The target is 5-formyltetrahydrofolate cyclo-ligase from Bacillaceae.

Target sequence: MVDKKQLRKMIMQQLTEMPSEQYTSLSEKLASQLFLTSHWQQSKVVALTISRFPEVDTFPIINKAWSEGKQVAIPKCLPKTREMNFRIFSSYDNLEVVYSGLQEPVVDKTKSVQPSEIDLLIVPGVAYTLKGDRIGFGGGYYDRYLVDYNGFTLSLAFPQQVVNKIPLDQHDLPVQKIITITE

Starting antibody Fv, numbered sequentially along each chain: VH: QVQLVESGPEMRKPGESLKISCKTSGYNMRTHYVAWVRQLPGKGLQWMGIIFPGLSTPRYHPSVQGHVTMSTDSSLTTAYLQWSSLKASDTGIYYCARAVSFGFLDMGENSWGQGTLVTVSS VL: DIQLTQSPDSLAVSLGERATINCKSSQSLYDEDTDDNLLAWYQHKSGQPPKLLFFWALGRVSGVSDRFSGSGSGTDFTLTIDNLQAEDVALYYCQHGLGDNRNFGQGTKLEIK

Computed backbone of the complex, before any changes:
Amino acid sequence: MVDKKQLRKMIMQQLTEMPSEQYTSLSEKLASQLFLTSHWQQSKVVALTISRFPEVDTFPIINKAWSEGKQVAIPKCLPKTREMNFRIFSSYDNLEVVYSGLQEPVVDKTKSVQPSEIDLLIVPGVAYTLKGDRIGFGGGYYDRYLVDYNGFTLSLAFPQQVVNKIPLDQHDLPVQKIITITE
Amino acid sequence: QVQLVESGPEMRKPGESLKISCKTSGYNMRTHYVAWVRQLPGKGLQWMGIIFPGLSTPRYHPSVQGHVTMSTDSSLTTAYLQWSSLKASDTGIYYCARAVSFGFLDMGENSWGQGTLVTVSS
Amino acid sequence: DIQLTQSPDSLAVSLGERATINCKSSQSLYDEDTDDNLLAWYQHKSGQPPKLLFFWALGRVSGVSDRFSGSGSGTDFTLTIDNLQAEDVALYYCQHGLGDNRNFGQGTKLEIK
């Protein structure tokens, strides 16, 4: 079994080499499968990230959520504590670029939400097993957040991100569902 | 089939304005940020900054902060680099590039424009 | 601000031999969150845009020959080119990915002896 670091690099290399048409097509298929789930259909508040390639494209998901009258929450990271504060945003004008080039909500233009207010949390990661094991990007932000989150969790996975086994440690928390391409 | 196509060579005098362009195709510009990198005469590559198209304020290297402006068009197909007042020391080749990321981190530039030669002389 | 110093500034190596290019950072490039070192390598041939060889010190980009290898950690990094070919003649740059800026090294010119 390769260690976590080697697994992340192998998967990220495969993802960064994905042709743009394939990236778009697979992202659209994953989003379509998400929209058919009861968890999506019943959710009023959905939490997710603003994606950057090679992450599954979340922009269609955000736009769909807004078109259905759902509220969308995105994280503001607190690097010193590795905590996340999810905040409702209603326009891409509510975002700012922070350290590392990520987009985070502007506090004055967004509203903080507690874990209990989020119906569906879409958890990012690098690699997954079909039973819900997950390796993130590092830093442990989602593993910390998941300790106190009691709503439904799922991840969207490109085929390259699904593996048979993941080298887990005691702090790695799974998600309840993996949506991937099964064809 | 990812392509970044820059505008053609420019000649200007010190004090003049200039806006050069980087037209992207073959991918969704919104999902990547664009870096600008220059090569001045006799020098190596110099990172100038990044912009995440359509959604954010650029991050500039201190050496060009206040001297250049990075922007994108409203259709998110073209990135721009702009000077309000050129200096002779701005002479060089200017590249736009599409950045690779991993989680929270930029990891370099994997697709590049062909470069724009900018010549600033009296 | 992180400064990268490459050595040598230029080198000439015979066809089929090994070329070694060093990059030294003024600060550690180790990132605790990713448990990796945030350094990239580029090849820049005259008349062409730069080409990414490695993201993170050891992550080879697809299509880059396995004659190229990266090593190092912290502040000291090495790019090695085995079995040097004529098409390897170029300028080579390291670039860091830590902090607010993405500075390049000054470059190393590689020539055939």

Every structure and outcome here reflects a computational prediction, not a laboratory measurement.

## Variant 1

The outcome of heavy-chain T31V was a predicted loss of binding. In CDR-H1, Thr31 had rested against target Tyr23 and formed a backbone-to-backbone hydrogen bond with target Phe53. Valine is similar in size but lacks the hydroxyl, so polarity may have mattered, although the variant could not be placed reliably enough to tell.

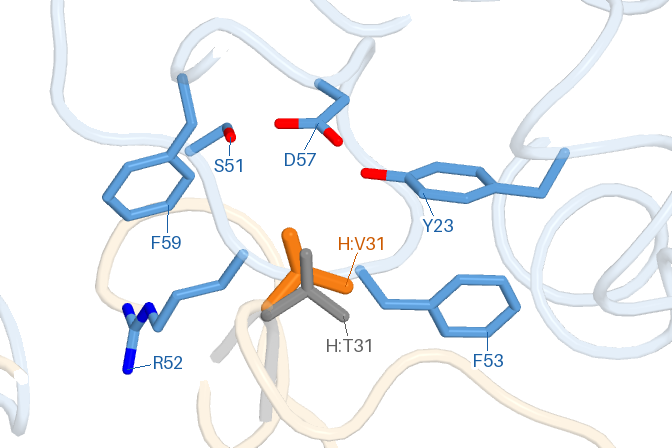
Heavy-chain T31V near target Tyr23 and Phe53, with the old side chain gray, the new one orange and target residues blue. Dashes in these pictures mark polar contacts in a single prediction; the text goes by what most predictions agree on, which may be fewer bonds.

## Variant 2

With heavy-chain R30M, predicted binding went down. Arg30 in CDR-H1 had leaned on target Phe59. Methionine keeps a long, flexible chain but removes the charge, which may have been useful near target Asp57. The binding mode was too uncertain to confirm this.

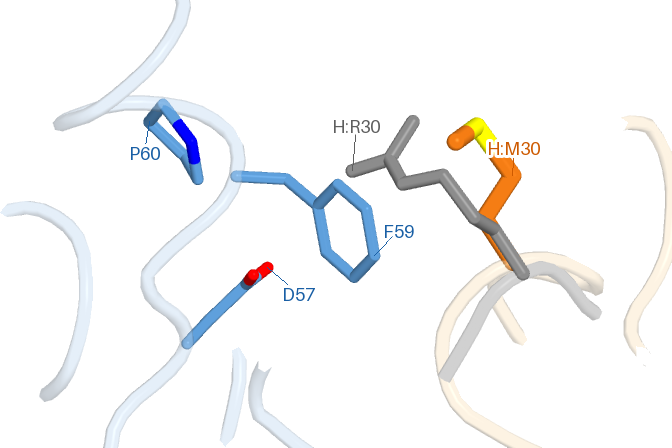
Heavy-chain R30M with target Asp57, Phe59 and Pro60.

## Variant 3

It seemed that the heavy-chain Y33F+F102M variant bound far less strongly than the parent sequence in the prediction. Tyr33 in CDR-H1 had contacted target Arg52 and Gly101, and Phe102 in CDR-H3 had contacted target Met12. One substitution removed a hydroxyl and the other a ring, but no dependable complex emerged, and neither could be blamed alone.

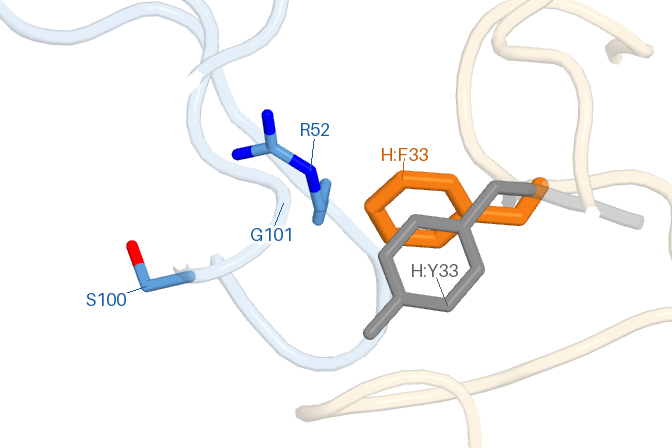
Heavy-chain Y33F with target Arg52, Ser100 and Gly101.

## Variant 4

I'd call light-chain L58S a predicted winner. Leu58 in CDR-L2 had only grazed target Lys9, whereas serine hydrogen-bonded to it. A small hydroxyl group probably suited this charged, helical surface better than a hydrocarbon. Light-chain Glu32 and Asp33 also gained backbone hydrogen bonds to target Gly139 and Gly138, though bonds to target Ser20 and Tyr99 were lost. This variant became the parent sequence.

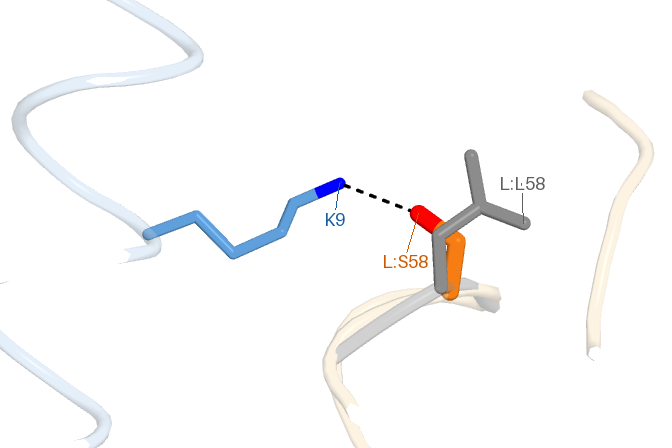
Light-chain L58S with target Lys9.

## Variant 5

The outcome of heavy-chain H32Q+R59I was a loss of modelled binding. Gln32 in CDR-H1 preserved histidine's contact with target Phe53. In CDR-H2, Arg59 had touched target Val97 and hydrogen-bonded to the backbone of target Val98, but the shorter, nonpolar isoleucine made no lasting contact. That was the likelier cause, though it was not tested separately.

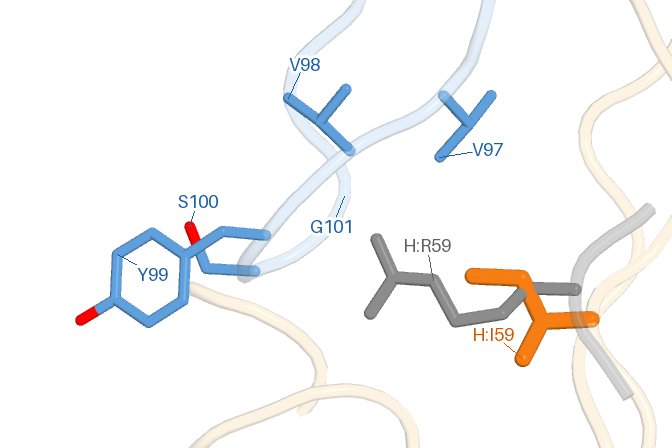
Heavy-chain R59I with target Val97, Val98 and Tyr99.

## Variant 6

For light-chain S58Y, computed binding fell. Tyrosine kept serine's hydrogen bond to target Lys9 and added packing against it. However, light-chain Glu32 lost its bond to target Gly139, and light-chain Asp35 its salt bridge to target Arg8. The larger ring may have shifted the neighboring loop, suggesting that position 58 needed to be small as well as polar.

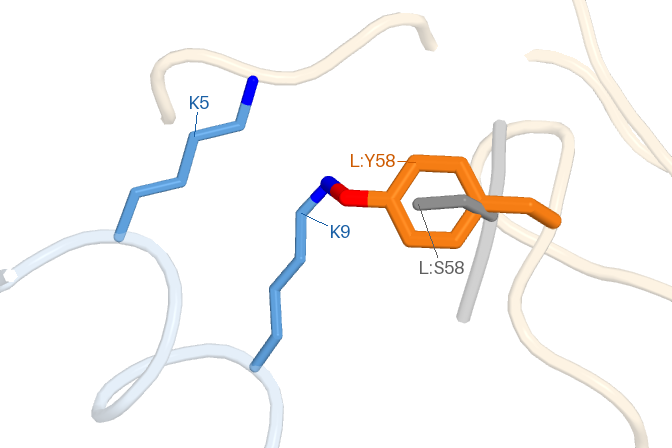
Light-chain S58Y with target Lys5 and Lys9.

## Variant 7

The heavy-chain H32S variant appeared, in the model, to bind about as strongly as the parent sequence. Serine only brushed target Phe53, where histidine had packed, while heavy-chain Tyr33 gained a hydrogen bond to target Gln103. The ring was apparently dispensable or compensated for, and the parent sequence was retained.

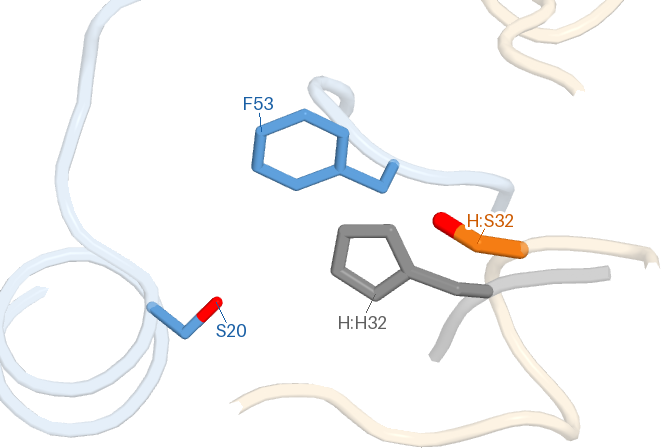
Heavy-chain H32S with target Ser20 and Phe53.

## Variant 8

I'd rate heavy-chain L55R + light-chain T34I a loser for predicted binding. Leu55 in CDR-H2 had nestled against target Tyr92, Leu95 and Gln103. Arginine kept Tyr92 but traded the others for a salt bridge to target Asp93. In CDR-L1, Ile34 touched target Phe137 as threonine had. An exposed ion pair may have been poor payment for nonpolar packing, though either substitution could have contributed.

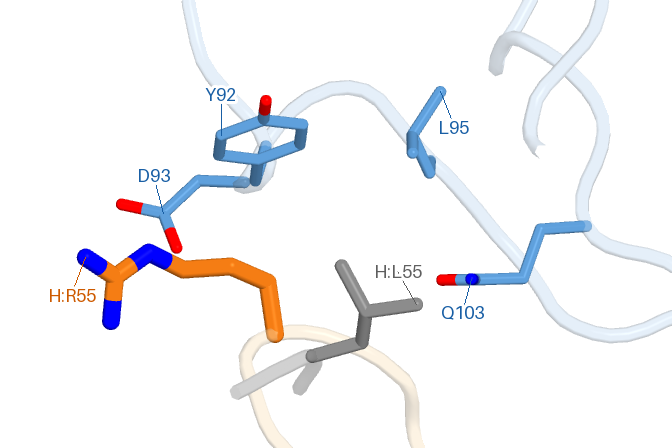
Heavy-chain L55R with target Tyr92, Asp93, Leu95 and Gln103.

## Variant 9

The outcome of light-chain F55E was a large predicted loss of binding. This framework phenylalanine had lain against target Met12 and Gln13, and with glutamate the complex could not be modelled with confidence. Placing a charge beside the nonpolar methionine was probably costly, even with target Lys9 nearby.

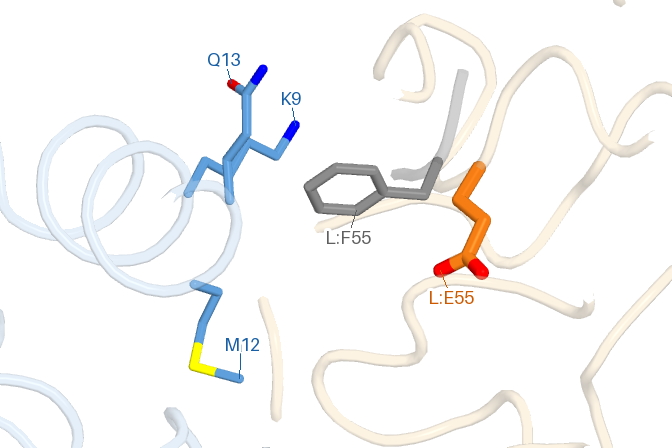
Light-chain F55E with target Lys9, Met12 and Gln13.

## Variant 10

With heavy-chain F52D, predicted binding stayed put. Phe52 in CDR-H2 had contacted target Val97, whereas aspartate formed a salt bridge with target Arg52 and a hydrogen bond with target Gln103. These polar gains may have merely offset the lost packing and the cost of stripping water from a charge. The substitution was not kept.

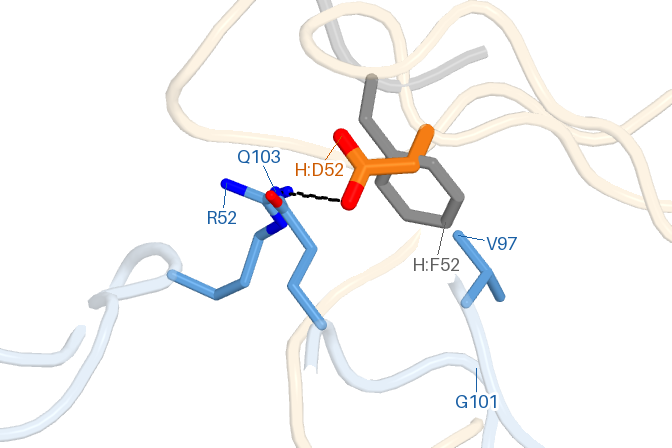
Heavy-chain F52D with target Arg52, Val97 and Gln103.

## Variant 11

It seemed that heavy-chain P58T+S101G bound more strongly than the parent sequence, as modelled. Thr58 in CDR-H2 lightly touched target Val97, where proline had made no stable contact. Gly101 in CDR-H3 lost serine's backbone hydrogen bond to target Phe53 and only skimmed that residue and target Arg52.

Elsewhere, heavy-chain Arg30 gained a salt bridge to target Asp57, and heavy-chain Tyr33 engaged target Val97 and Gln103. Both substitutions allow more backbone freedom, which may have let the loops settle. The pair was carried forward.

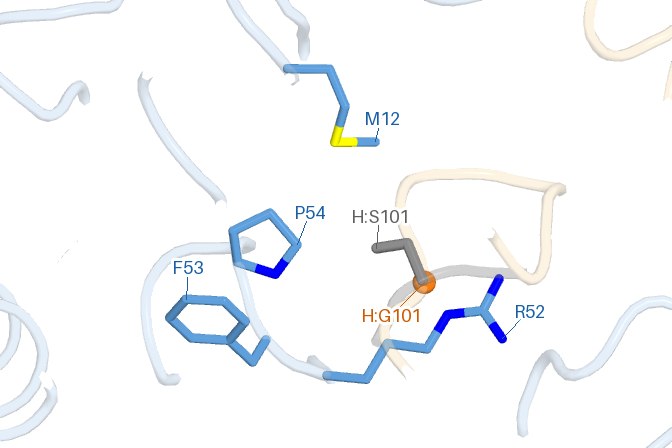
Heavy-chain S101G with target Arg52, Phe53 and Pro54.

## Variant 12

I'd call heavy-chain L55Y + light-chain W56Y a heavy loser in the prediction. Leu55 had fitted among target Phe59, Tyr92, Leu95 and Gln103, while Trp56 in CDR-L2 had covered target Arg8, Lys9, Met12 and Phe137. Tyrosine may have crowded the first site or underfilled the second, but no trustworthy arrangement emerged to distinguish these possibilities.

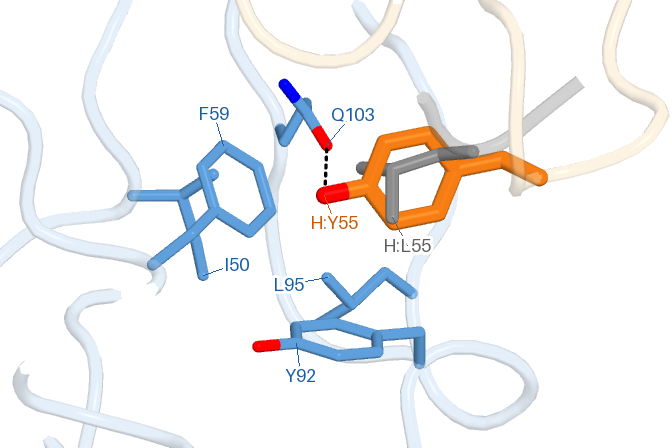
Heavy-chain L55Y with target Phe59, Tyr92, Leu95 and Gln103.

## Variant 13

The outcome of heavy-chain H32N+F102M was weaker computed binding. Asn32 largely withdrew from target Phe53. Phe102 had sat among target Met12, Pro54, Glu55, Val126 and Phe137, and methionine gave up Pro54 and Val126 while reaching target Leu15. The salt bridge from heavy-chain Arg30 also disappeared. Since serine had been tolerated at position 32, losing histidine's ring was an incomplete explanation.

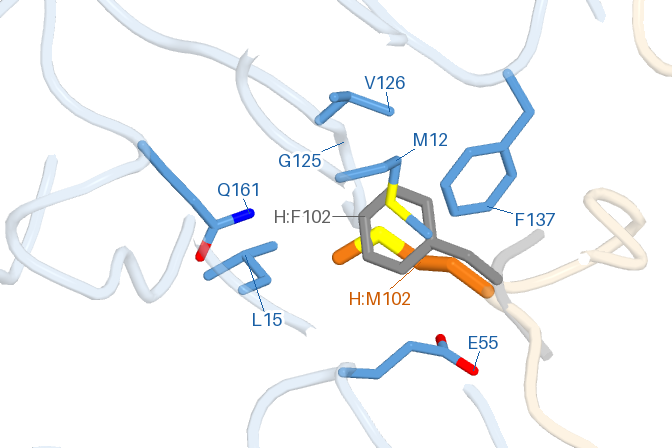
Heavy-chain F102M with target Met12, Leu15, Val126 and Phe137.

## Variant 14

For heavy-chain G101L + light-chain S62R, predicted binding dropped. Leu101 pressed against target Arg52, which glycine had only skimmed. Arg62 in CDR-L2 replaced serine's hydrogen bond to target Glu17 with a salt bridge. Both looked useful locally, but heavy-chain Arg59 lost target Val98 and Tyr99, and light-chain Phe55 lost target Met12. The added bulk may have disturbed the wider fit.

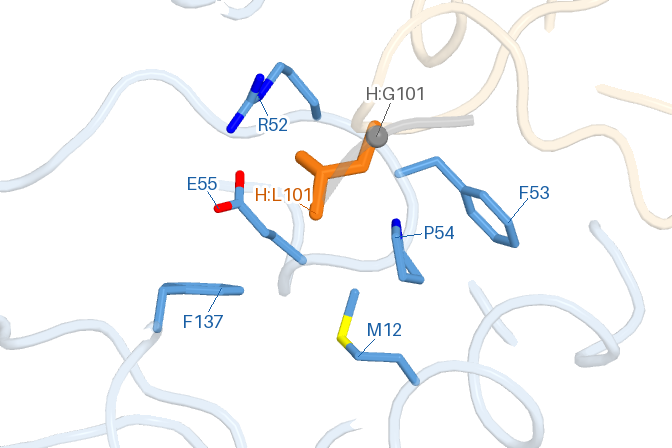
Heavy-chain G101L with target Arg52, Phe53 and Pro54.

## Variant 15

The heavy-chain F102M+F104P variant seemed, by prediction, to bind less strongly than the parent sequence. Met102 kept phenylalanine's partners except target Val126. Phe104 had been in slight contact with target Ser100, whereas proline lay against target Phe137. Proline may have constrained CDR-H3 unfavorably, but its effect was not isolated.

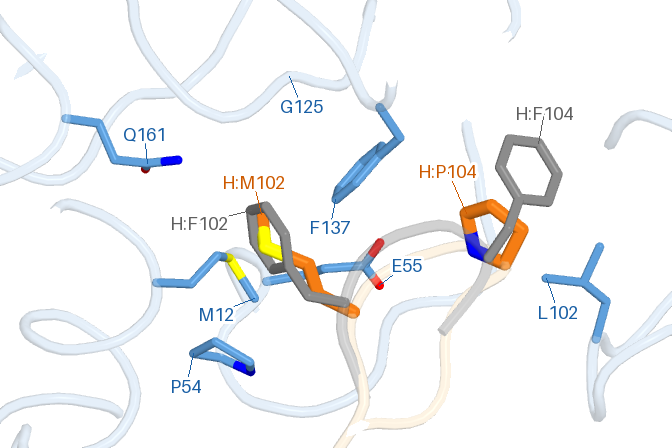
Heavy-chain F102M+F104P with target Met12, Pro54 and Phe137.

## Variant 16

I'd count heavy-chain T57Q + light-chain D36E a predicted loser. In CDR-H2, Gln57 exchanged threonine's hydrogen bond to target Gln103 for bonds to the backbone of target Leu95 and Val97. In CDR-L1, Glu36 preserved aspartate's salt bridge to target Lys9. Heavy-chain Tyr33 and Arg59 both lost contact with target Val97, so the longer glutamine may have displaced its neighbors.

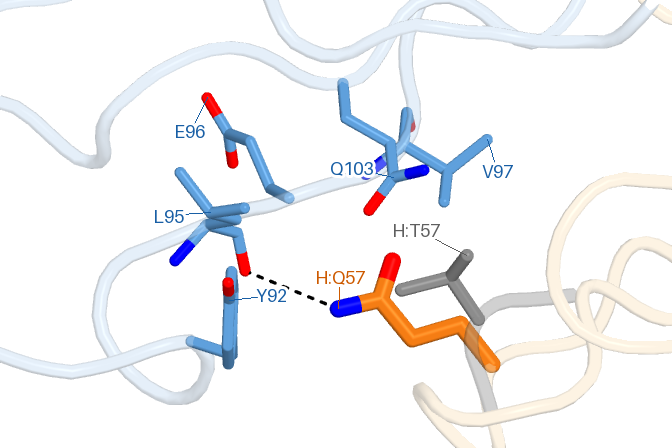
Heavy-chain T57Q with target Leu95, Val97 and Gln103.

## Variant 17

The outcome of heavy-chain F102M + light-chain G97V was a gain in predicted binding. This time Met102 kept all of phenylalanine's partners and added target Leu15. Heavy-chain Phe104 also gained contact with target Tyr99, and heavy-chain Leu105 with target Phe137.

Position 97 in CDR-L3 made no persistent target contact before or after, so any benefit from valine was presumably indirect, perhaps through supporting CDR-H3. Because F102M had also appeared in losing variants, the credit belonged to the pair, which was kept.

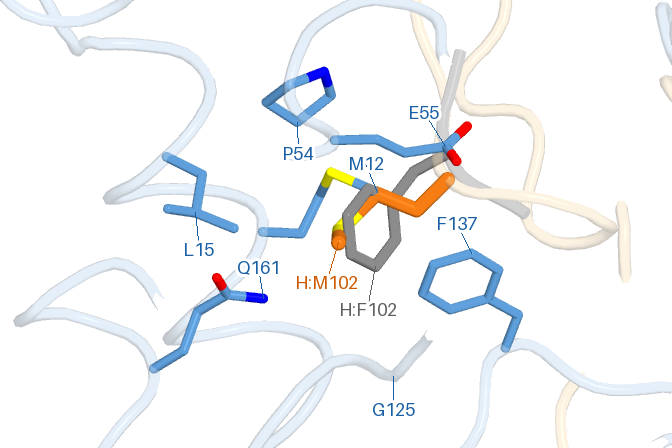
Heavy-chain F102M with target Met12, Leu15, Pro54 and Phe137.

## What the predictions favor

The best design combined heavy-chain P58T+S101G+F102M with light-chain L58S+G97V. Its interface was confidently modelled, and its predicted binding was far better than that of the starting antibody.

Final sequence: VH: QVQLVESGPEMRKPGESLKISCKTSGYNMRTHYVAWVRQLPGKGLQWMGIIFPGLSTTRYHPSVQGHVTMSTDSSLTTAYLQWSSLKASDTGIYYCARAVGMGFLDMGENSWGQGTLVTVSS VL: DIQLTQSPDSLAVSLGERATINCKSSQSLYDEDTDDNLLAWYQHKSGQPPKLLFFWASGRVSGVSDRFSGSGSGTDFTLTIDNLQAEDVALYYCQHVLGDNRNFGQGTKLEIK

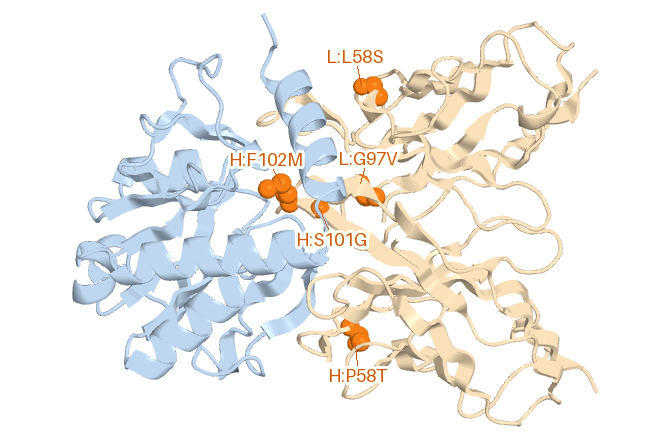
The whole final complex, with the target pale blue, the binder pale orange and side chains that differ from the start as orange spheres.

At the center, the predictions favored a large nonpolar side chain at heavy-chain 102, among target Met12, Leu15, Pro54, Val126 and Phe137, with methionine succeeding only alongside light-chain Val97. Beside it, heavy-chain Gly101 ended up hydrogen-bonding through its backbone to target Arg52 and Phe53, while heavy-chain Asp106 paired with Arg52.

Elsewhere on the heavy chain, they favored leucine at 55 against target Phe59, Tyr92 and Leu95, hydroxyl-bearing Tyr33 and Thr57 for target Gln103, arginine at 30 for target Asp57, and threonine at 31. Positions 32 and 52 tolerated serine and aspartate, respectively, without benefit. On the light chain, they favored aromatics at 55 and 56 over the target helix bearing Lys9 and Met12, with acidic Asp36 and small, polar Ser58 engaging Lys9.

The predictions argued against a negative charge at light-chain 55, bulk at light-chain 58, and nonpolar replacements at heavy-chain 30 and 31. Less certainly, they disfavored larger residues at heavy-chain 55, 57 and 101, and proline at heavy-chain 104. A new salt bridge was not enough when existing packing was lost with it.